The target is a bacterial toxin of the BrnT family, and the binder is a nanobody of 115 residues.

Target sequence: MFEWDENKNQQNLKKHKISFEEAVEIFDGIVFTAIDERYNYGETREISIGAIQGVVIITVVHTERNGNIRIISARKATPKERRQYYDYLARTT

Starting nanobody: QLQLVESGGGLVQAGGSMRLSCAASRNIRFFYMGWHRQAPGKQRELVAKIFLSRIDYADSVKGRFTISRDNTKNTVYLQMNSLKVEDTAVYYCAARGPRSENYYWGQGTQVTVSS

This is the structural model for those sequences.
């Protein structure tokens, strides 16, 4: 199941124009996932790149909490991240 | 779209051990994965399931069976210890996405426990 902090969801929607309700749609399709090693978060975080509404490539930061996927942030993918995702699709399909 | 292939079944004496494997055709990181079994004349029943760190077992196998997975090999395992004749069944690997209610099924592998 999915979970998140609702205040963080509203902040993410205001800042990035993407709600966490929309962001979890990436898990319906093919997702490119890597461990987020950019900082020491005190927990393991992962970065997943996937599509919403079939066409919009987004990047979602998440962690696991008690067997749930906890959404931390979501935004449109950068050009580099879009390239990583499309390269991944080519190798997987 | 997702193909599942079970292996590792066969004949084993009661009290013995056996390990089943389920190879998936793609990454299963965010799939609910499980093992089900169907004995002759009975309905298929859940044996064990795993999603992320959450693991659940049927009461009849708790303490004897262990589900695990290796995401780098896209493989799920069922370690079966202290086998009983009652564990005789065809064992099926099952998978579904976290937002789907539709399951993908393997073809099954026979496990036969003799006394």
């Amino acid at each position: 199941m999915f979970e998140w902090d609702e205040n963080k969801n509203q902040q993410n929607l205001k800042k990035h124009k993407i709600s966490f309700e929309e962001a979890v749609e990436i898990f319906d399709g093919i997702v490119f996932t890597a461990i987020d090693e950019r900082y020491n978060y005190g927990e393991t975080r992962e970065i997943s790149i996937g599509a919403i509404q079939g066409v919009v490539i987004i990047t979602v930061v998440h962690t696991e909490r008690n067997g749930n996927i906890r959404i931390i942030s979501a935004r449109k993918a950068t050009p580099k991240e879009r390239r990583q995702y499309y390269d991944y699709l080519a190798r997987t399909t | 779209q997702l193909q599942l292939v079970e292996s590792g079944g066969g004949l084993v004496q009661a009290g013995g051990s056996m390990r089943l494997s389920c190879a998936a055709s793609r990454n299963i990181r965010f799939f609910y994965m499980g093992w089900h079994r169907q004995a002759p004349g009975k309905q298929r029943e859940l044996v064990a399931k795993i999603f992320l760190s959450r693991i659940d077992y049927a009461d009849s196998v708790k303490g004897r069976f262990t589900i695990s997975r290796d995401n780098t090999k896209n493989t799920v395992y069922l370690q079966m210890n202290s086998l009983k004749v009652e564990d005789t069944a065809v064992y099926y690997c099952a998978a579904r996405g976290p937002r789907s209610e539709n399951y993908y099924w393997g073809q099954g592998t026979q496990v036969t426990v003799s006394s």

The site on the toxin takes in the N-terminal Met1 and Phe2, a helical stretch from Val24 to Asp28, and strand residues including His62, Glu64 and Ile69, so it mixes hydrophobic and acidic side chains. Numbering runs sequentially along each chain, without an antibody scheme, and every mutation is in the nanobody. All structures and outcomes here are computed predictions, untested by experiment. Each step is compared with the baseline, the best design so far.

## Step 1: Neighbors in CDR2

With p.Leu52Ile and p.Ser53Gln, predicted affinity decreases sharply. In the starting design, which remains the baseline, Leu52 rests against the toxin's Glu64 and Asn68, while Ser53 hydrogen-bonds to Glu64 through both backbone and side chain. The variant cannot be placed reliably, but a longer glutamine may not fit serine's close geometry.

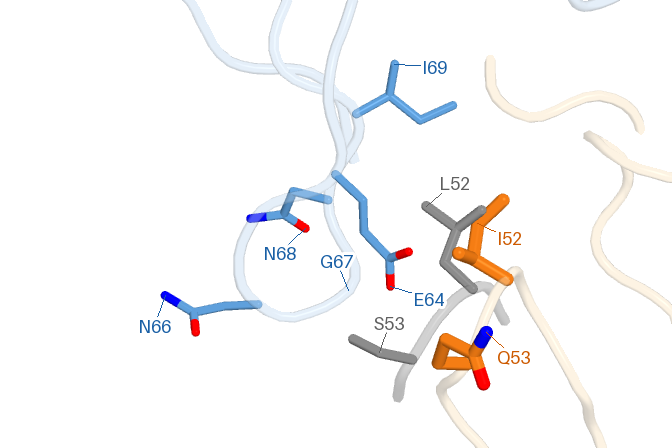
Mutations p.Leu52Ile and p.Ser53Gln, with old side chains in gray, new ones in orange, and toxin residues including Glu64, Asn68 and Ile69 in blue. The close-ups each come from a single predicted structure, whose polar contacts are dashed; some don't hold up in repeat predictions, and the text doesn't count them.

## Step 2: Shifting an arginine

The pair p.Arg99Thr and p.Ser100Arg is computed to be highly favorable and becomes the baseline. Arg99 had formed a salt bridge with the toxin's Asp28. Thr99 instead hydrogen-bonds to that aspartate through backbone and side chain, still touching the toxin's Phe2 and Val24. Arg100 supplies the salt bridge from a position that had no lasting contact. This fuller engagement of Asp28 plausibly explains the gain.

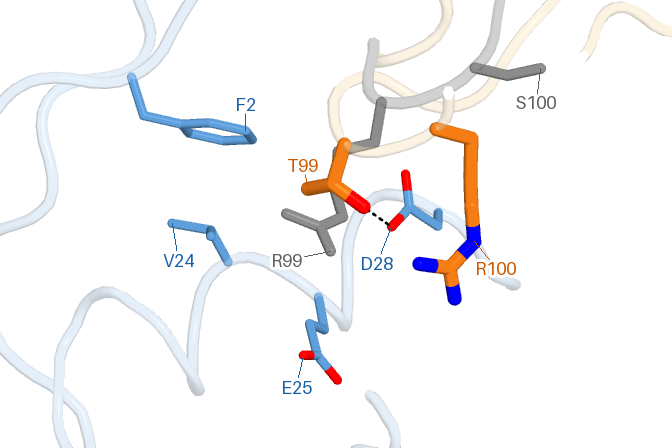
Mutations p.Arg99Thr and p.Ser100Arg beside the toxin's Phe2, Val24, Glu25 and Asp28.

## Step 3: Two aliphatic replacements

A variant carrying p.Phe30Ile and p.Arg54Leu is predicted to bind far more weakly and is set aside. The baseline's Phe30 nestles among the toxin's Phe27, Val31, His62 and Ile69, and Arg54 hydrogen-bonds to the toxin's Asn68. No dependable complex emerges. Isoleucine may cover the patch less fully, and leucine's side chain cannot donate a hydrogen bond.

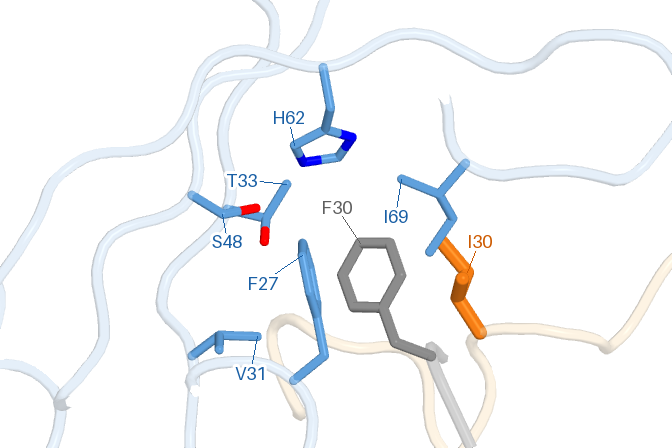
Mutation p.Phe30Ile with toxin residues including Phe27, Val31, His62 and Ile69.

## Step 4: The CDR1 phenylalanines

Together, p.Phe30Gln and p.Phe31Tyr are expected to hurt badly, so both phenylalanines stay. Glutamine offers a polar amide to the largely hydrophobic patch under Phe30, while tyrosine adds a hydroxyl to a ring that lies against the toxin's Asp28. The new arrangement is too uncertain to show which matters more.

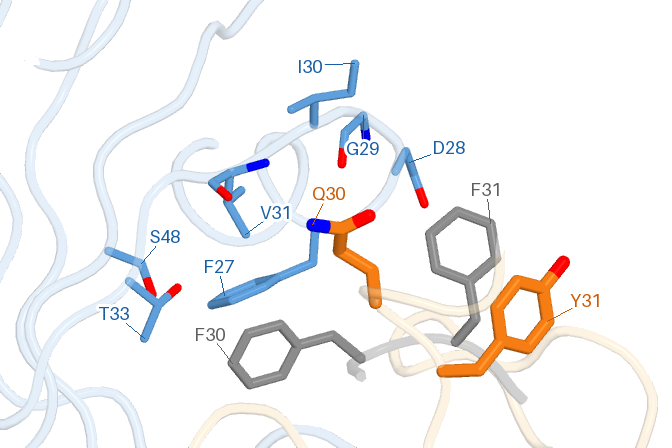
Mutations p.Phe30Gln and p.Phe31Tyr near the toxin's Phe27, Asp28 and Val31.

## Step 5: Proline and glycine

Combining p.Phe51Pro with p.Arg100Gly is computed to be very unfavorable, and neither is kept. They remove a ring that touches the toxin's Ile69 and the charge that pairs with its Asp28. Both could also alter backbone shape, though there is no trustworthy model of the new interface.

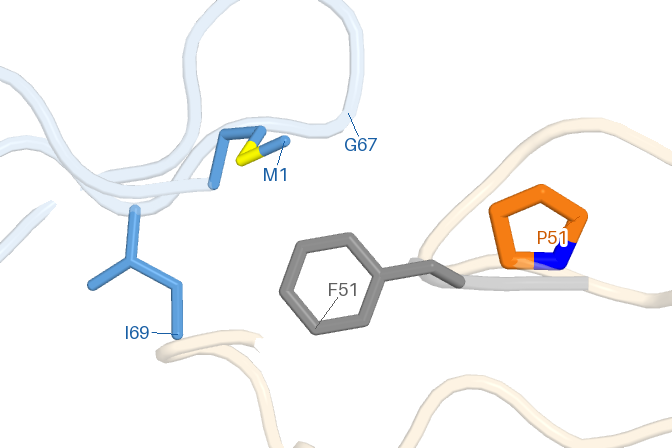
Mutation p.Phe51Pro with the toxin's Met1, Gly67 and Ile69.

## Step 6: Positions 32 and 52

The variant with p.Tyr32Thr and p.Leu52Asp greatly underperforms in silico and is dropped. In the baseline, Tyr32 hydrogen-bonds to the backbone of the toxin's Met1, and Leu52 contacts its Glu64, Asn68 and Ile69. The variant's binding mode is unresolved, but repulsion between the new aspartate and Glu64 is a reasonable suspect.

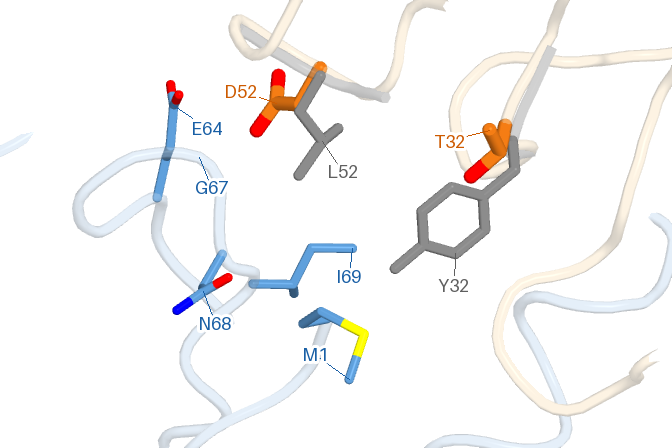
Mutations p.Tyr32Thr and p.Leu52Asp near the toxin's Met1, Glu64, Asn68 and Ile69.

## Step 7: Serine at 26, tyrosine at 99

Predicted affinity decreases steeply with p.Arg26Ser and p.Thr99Tyr, leaving the baseline in place. Ser26 loses arginine's contact with the toxin's Ile30. Tyr99 reaches the toxin's Glu25 and keeps the backbone hydrogen bond to Asp28, but gives up the side-chain bond and the contact with Phe2. Its hydroxyl probably sits too far out to replace threonine's.

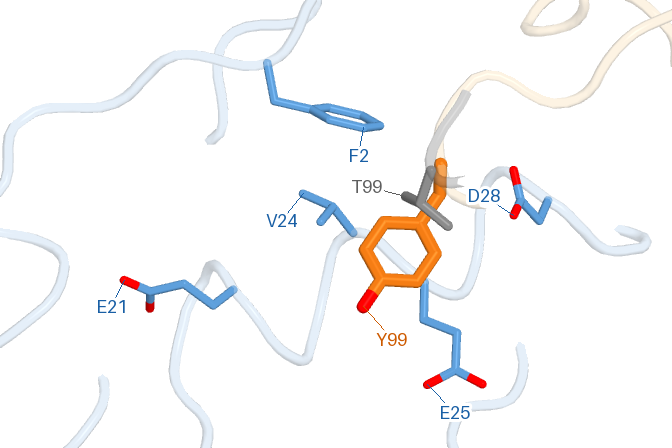
Mutation p.Thr99Tyr beside the toxin's Phe2, Val24, Glu25 and Asp28.

## Step 8: Valine at 33

On its own, p.Met33Val is predicted to make the nanobody bind more tightly, and it joins the baseline. Neither methionine nor valine makes lasting contact with the toxin, so the contacts do not explain this. An indirect effect on the shape of CDR1 is one possibility.

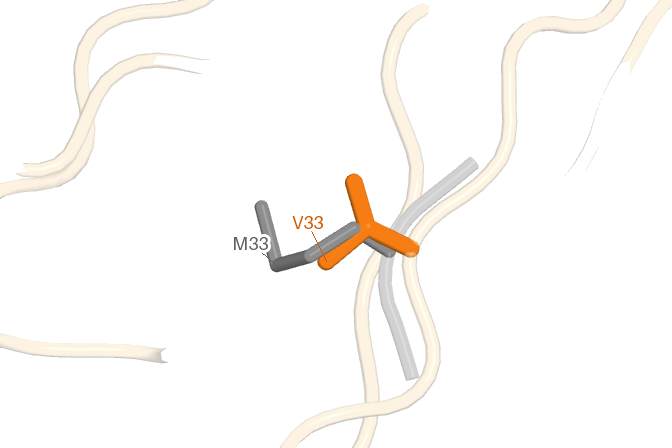
Mutation p.Met33Val, with no toxin residue close enough to be drawn.

## Step 9: Lysine at 53, histidine at 98

Introducing p.Ser53Lys and p.Pro98His is computed to be strongly unfavorable, and the baseline holds. Despite its complementary charge, Lys53 only leans against the toxin's Glu64, losing serine's hydrogen bonds. His98 gains a backbone hydrogen bond to the toxin's Asp28 but trades Phe27 for Val24. Nearby, the nanobody's Thr99 loses its hydrophobic contacts and Arg100 its salt bridge, suggesting that CDR3 has shifted.

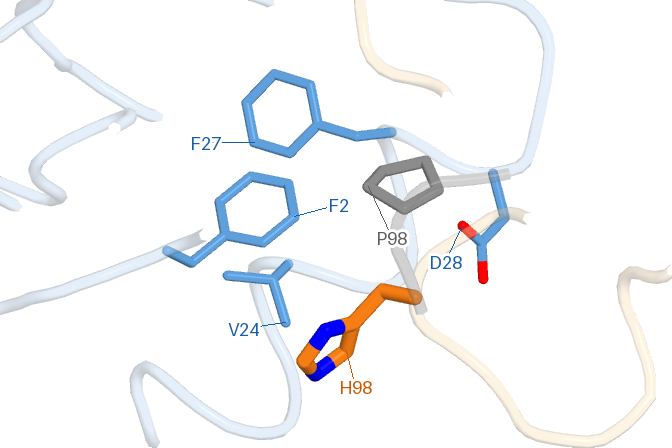
Mutation p.Pro98His with the toxin's Phe2, Val24, Phe27 and Asp28.

## Step 10: Histidine at 30

The single mutation p.Phe30His causes a large decrease in predicted affinity and is not kept. Histidine still touches the toxin's Phe27 and Ile69 and picks up Thr33, but loses Val31 and His62. New hydrogen bonds elsewhere, to the toxin's Tyr88 and Asn66, do not compensate. The patch appears to prefer the larger, less polar ring.

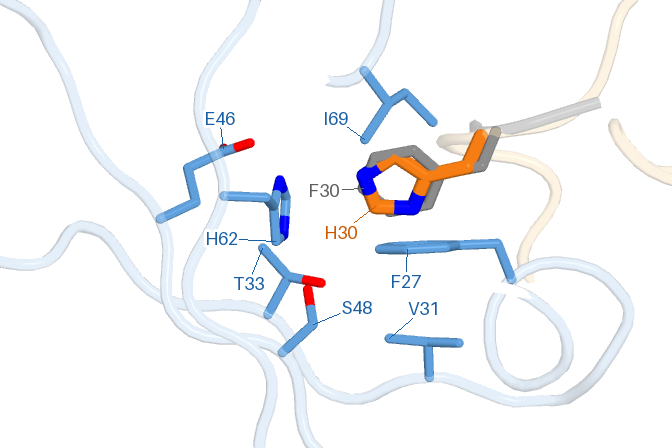
Mutation p.Phe30His among the toxin's Phe27, Val31, Thr33, His62 and Ile69.

## Step 11: Serine at 26, histidine at 99

Pairing p.Arg26Ser with p.Thr99His is expected to hurt severely, so the baseline is unchanged. Arg26, which in this baseline hydrogen-bonds to the toxin's backbone at Asp28 and Gly29, gives way to a serine with no stable contact. His99 only grazes the toxin's Phe2 and Asp28, without threonine's hydrogen bonds, and the nanobody's Pro98 also loses touch with Asp28.

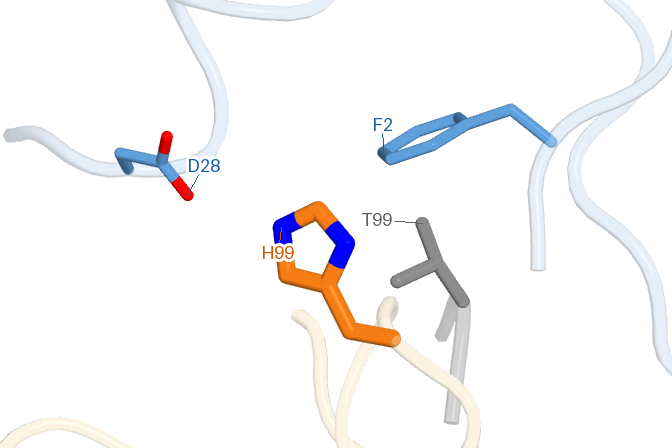
Mutation p.Thr99His near the toxin's Phe2 and Asp28, with the old nanobody overlaid on the new pose.

## Step 12: Two beta-branched residues

With p.Phe31Val and p.Arg100Thr, the nanobody is predicted to bind much more weakly, and both are discarded. The original residues each lie against the toxin's Asp28. Val31 no longer makes a steady contact, and the uncharged Thr100 merely brushes the aspartate, with no salt bridge. Both replacements seem too short for the job.

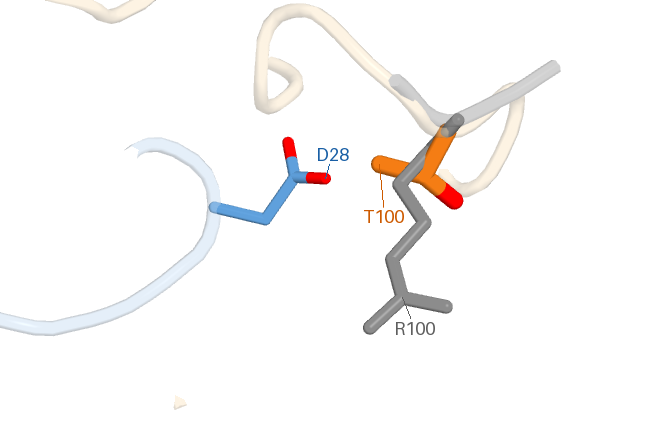
Mutation p.Arg100Thr beside the toxin's Asp28.

## Step 13: Two tyrosines

The combination of p.Ser53Tyr and p.Thr99Tyr underperforms by a wide margin in silico and goes no further. Tyr53 touches the toxin's Glu64 without serine's hydrogen bonds. Tyr99 again loses the toxin's Phe2 and the side-chain bond to Asp28, while the nanobody's Arg100 exchanges its salt bridge for a backbone hydrogen bond. Bulky rings appear to be poor substitutes for these compact hydroxyl groups.

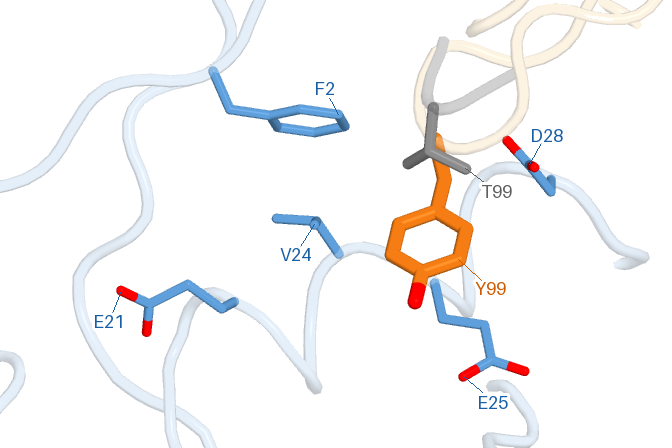
Mutation p.Thr99Tyr with the toxin's Phe2, Glu21, Val24, Glu25 and Asp28.

## Step 14: Glutamate at 32, glutamine at 52

Predicted affinity increases with p.Tyr32Glu and p.Leu52Gln, and both enter the baseline. Glu32 loses tyrosine's hydrogen bond and hardly reaches the toxin's Met1, which the nanobody's Phe51 now contacts. Gln52 stays against the toxin's Glu64 and Ile69 but leaves Asn68. These contacts do not clearly explain the gain. A neutral amide may suit the vicinity of Glu64 better than the aspartate of step 6, though neither mutation is tested alone.

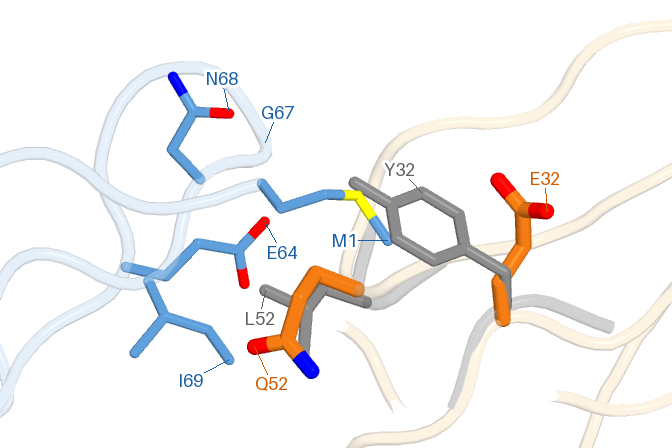
Mutations p.Tyr32Glu and p.Leu52Gln near the toxin's Met1, Glu64, Asn68 and Ile69.

## Step 15: Arginine at 99

Restoring the starting residue with p.Thr99Arg is computed to be highly unfavorable, so threonine stays. Arginine keeps the contacts with the toxin's Phe2, Val24 and Asp28, retains the backbone hydrogen bond and adds Glu25. Its side chain, however, forms neither a hydrogen bond nor a salt bridge with Asp28. With Arg100 present, threonine thus matters in its own right, probably through its hydroxyl.

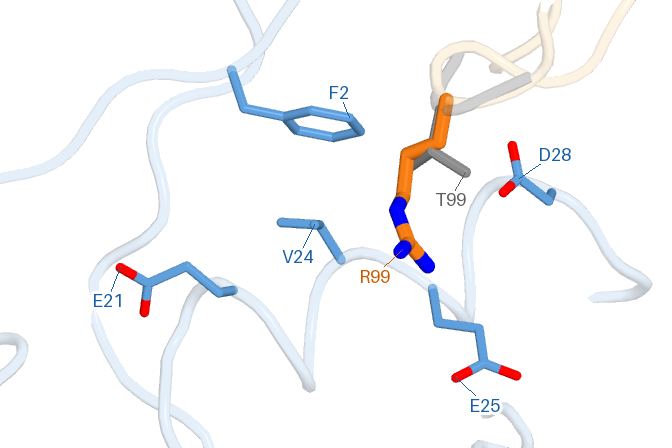
Mutation p.Thr99Arg beside the toxin's Phe2, Val24, Glu25 and Asp28.

## Step 16: Asparagine at 53, lysine at 54

The mutations p.Ser53Asn and p.Arg54Lys are expected to hurt and are not carried forward. Asn53 keeps a side-chain hydrogen bond to the toxin's Glu64 but loses the backbone one. Arg54 had hydrogen-bonded to the toxin's Asn68 and the backbone of Asn66, whereas lysine only skims Gly67. Preserving charge apparently does not reproduce the bonding of arginine's guanidinium group.

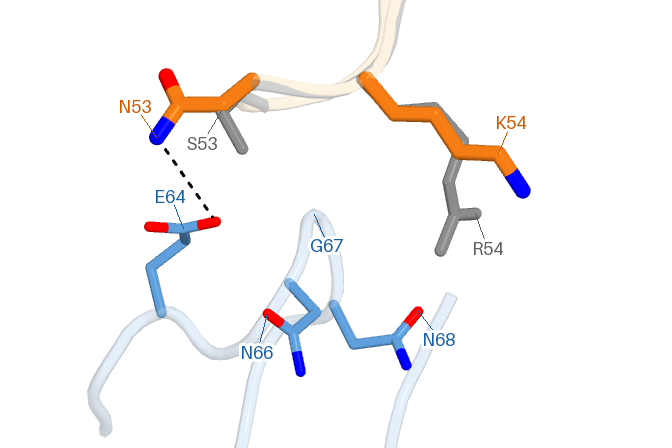
Mutations p.Ser53Asn and p.Arg54Lys with the toxin's Glu64, Asn66, Gly67 and Asn68.

## Step 17: Leucine at 98

A nanobody with p.Pro98Leu is predicted to bind far more weakly, and proline is retained. Leucine still meets the toxin's Phe2 and Phe27, but a backbone hydrogen bond replaces proline's packing against Asp28. The nanobody's Phe31 also loses that aspartate. The contact changes are modest for so large an effect, which hints that proline's rigidity helps shape the loop.

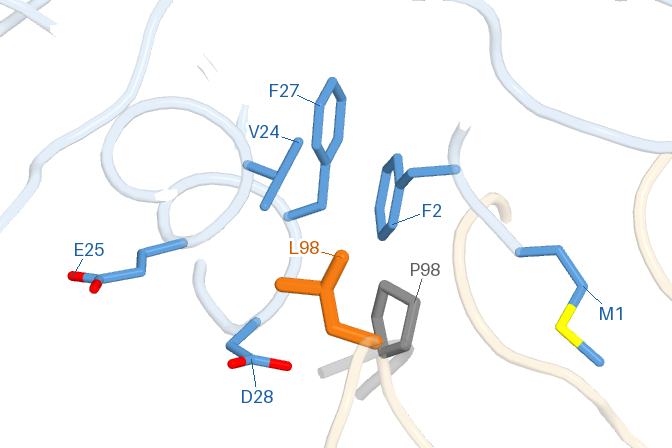
Mutation p.Pro98Leu with toxin residues including Phe2, Phe27 and Asp28.

## Step 18: Leucine at 51

With p.Phe51Leu, predicted affinity decreases greatly, and the baseline stands. Phenylalanine lies against the toxin's Met1 and Ile69, while leucine makes only glancing contact with Met1 and Gly67. Although hydrophobic, it seems to lack the ring's reach and surface area.

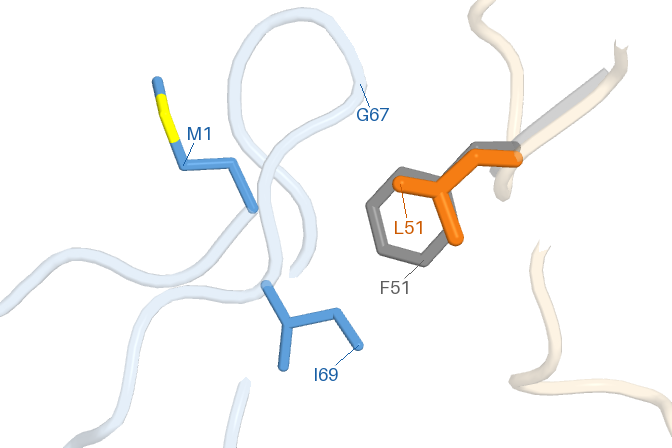
Mutation p.Phe51Leu beside the toxin's Met1, Gly67 and Ile69.

## What the predictions favor

The best design is the variant from step 14, which far outperforms the starting nanobody in silico. It carries p.Tyr32Glu, p.Met33Val, p.Leu52Gln, p.Arg99Thr and p.Ser100Arg, and its interface is modelled with confidence.

Final nanobody: QLQLVESGGGLVQAGGSMRLSCAASRNIRFFEVGWHRQAPGKQRELVAKIFQSRIDYADSVKGRFTISRDNTKNTVYLQMNSLKVEDTAVYYCAARGPTRENYYWGQGTQVTVSS

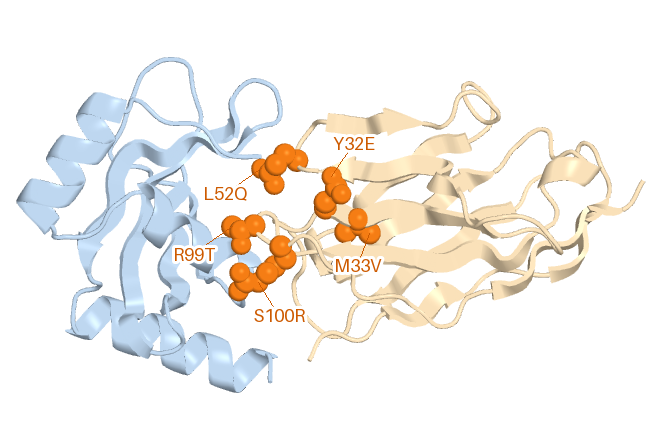
The whole final complex, with the toxin in pale blue, the nanobody in pale orange and side chains that differ from the start as orange spheres.

The predictions favor a binder that surrounds the toxin's Asp28, using proline at 98, a compact hydrogen-bonding threonine at 99, a salt-bridging arginine at 100 and phenylalanine at 31. For the hydrophobic surfaces around the toxin's Phe27, Ile69 and Met1, they favor phenylalanines at binder positions 30 and 51. Along the toxin's Glu64 to Asn68, they favor neutral glutamine at 52, small serine at 53 and hydrogen-bonding arginine at 54. Away from the interface, valine is preferred to methionine at binder position 33.

Among the binder's contacting positions, the evidence is firmest for 30, 51, 98 and 99, each of which is changed alone. The predictions argue against smaller or more polar replacements for the two rings, leucine in place of the proline, and bulky side chains at 99. Paired mutations also caution against enlarging Ser53, removing the charge at 100, or placing an acid at 52 beside the toxin's Glu64.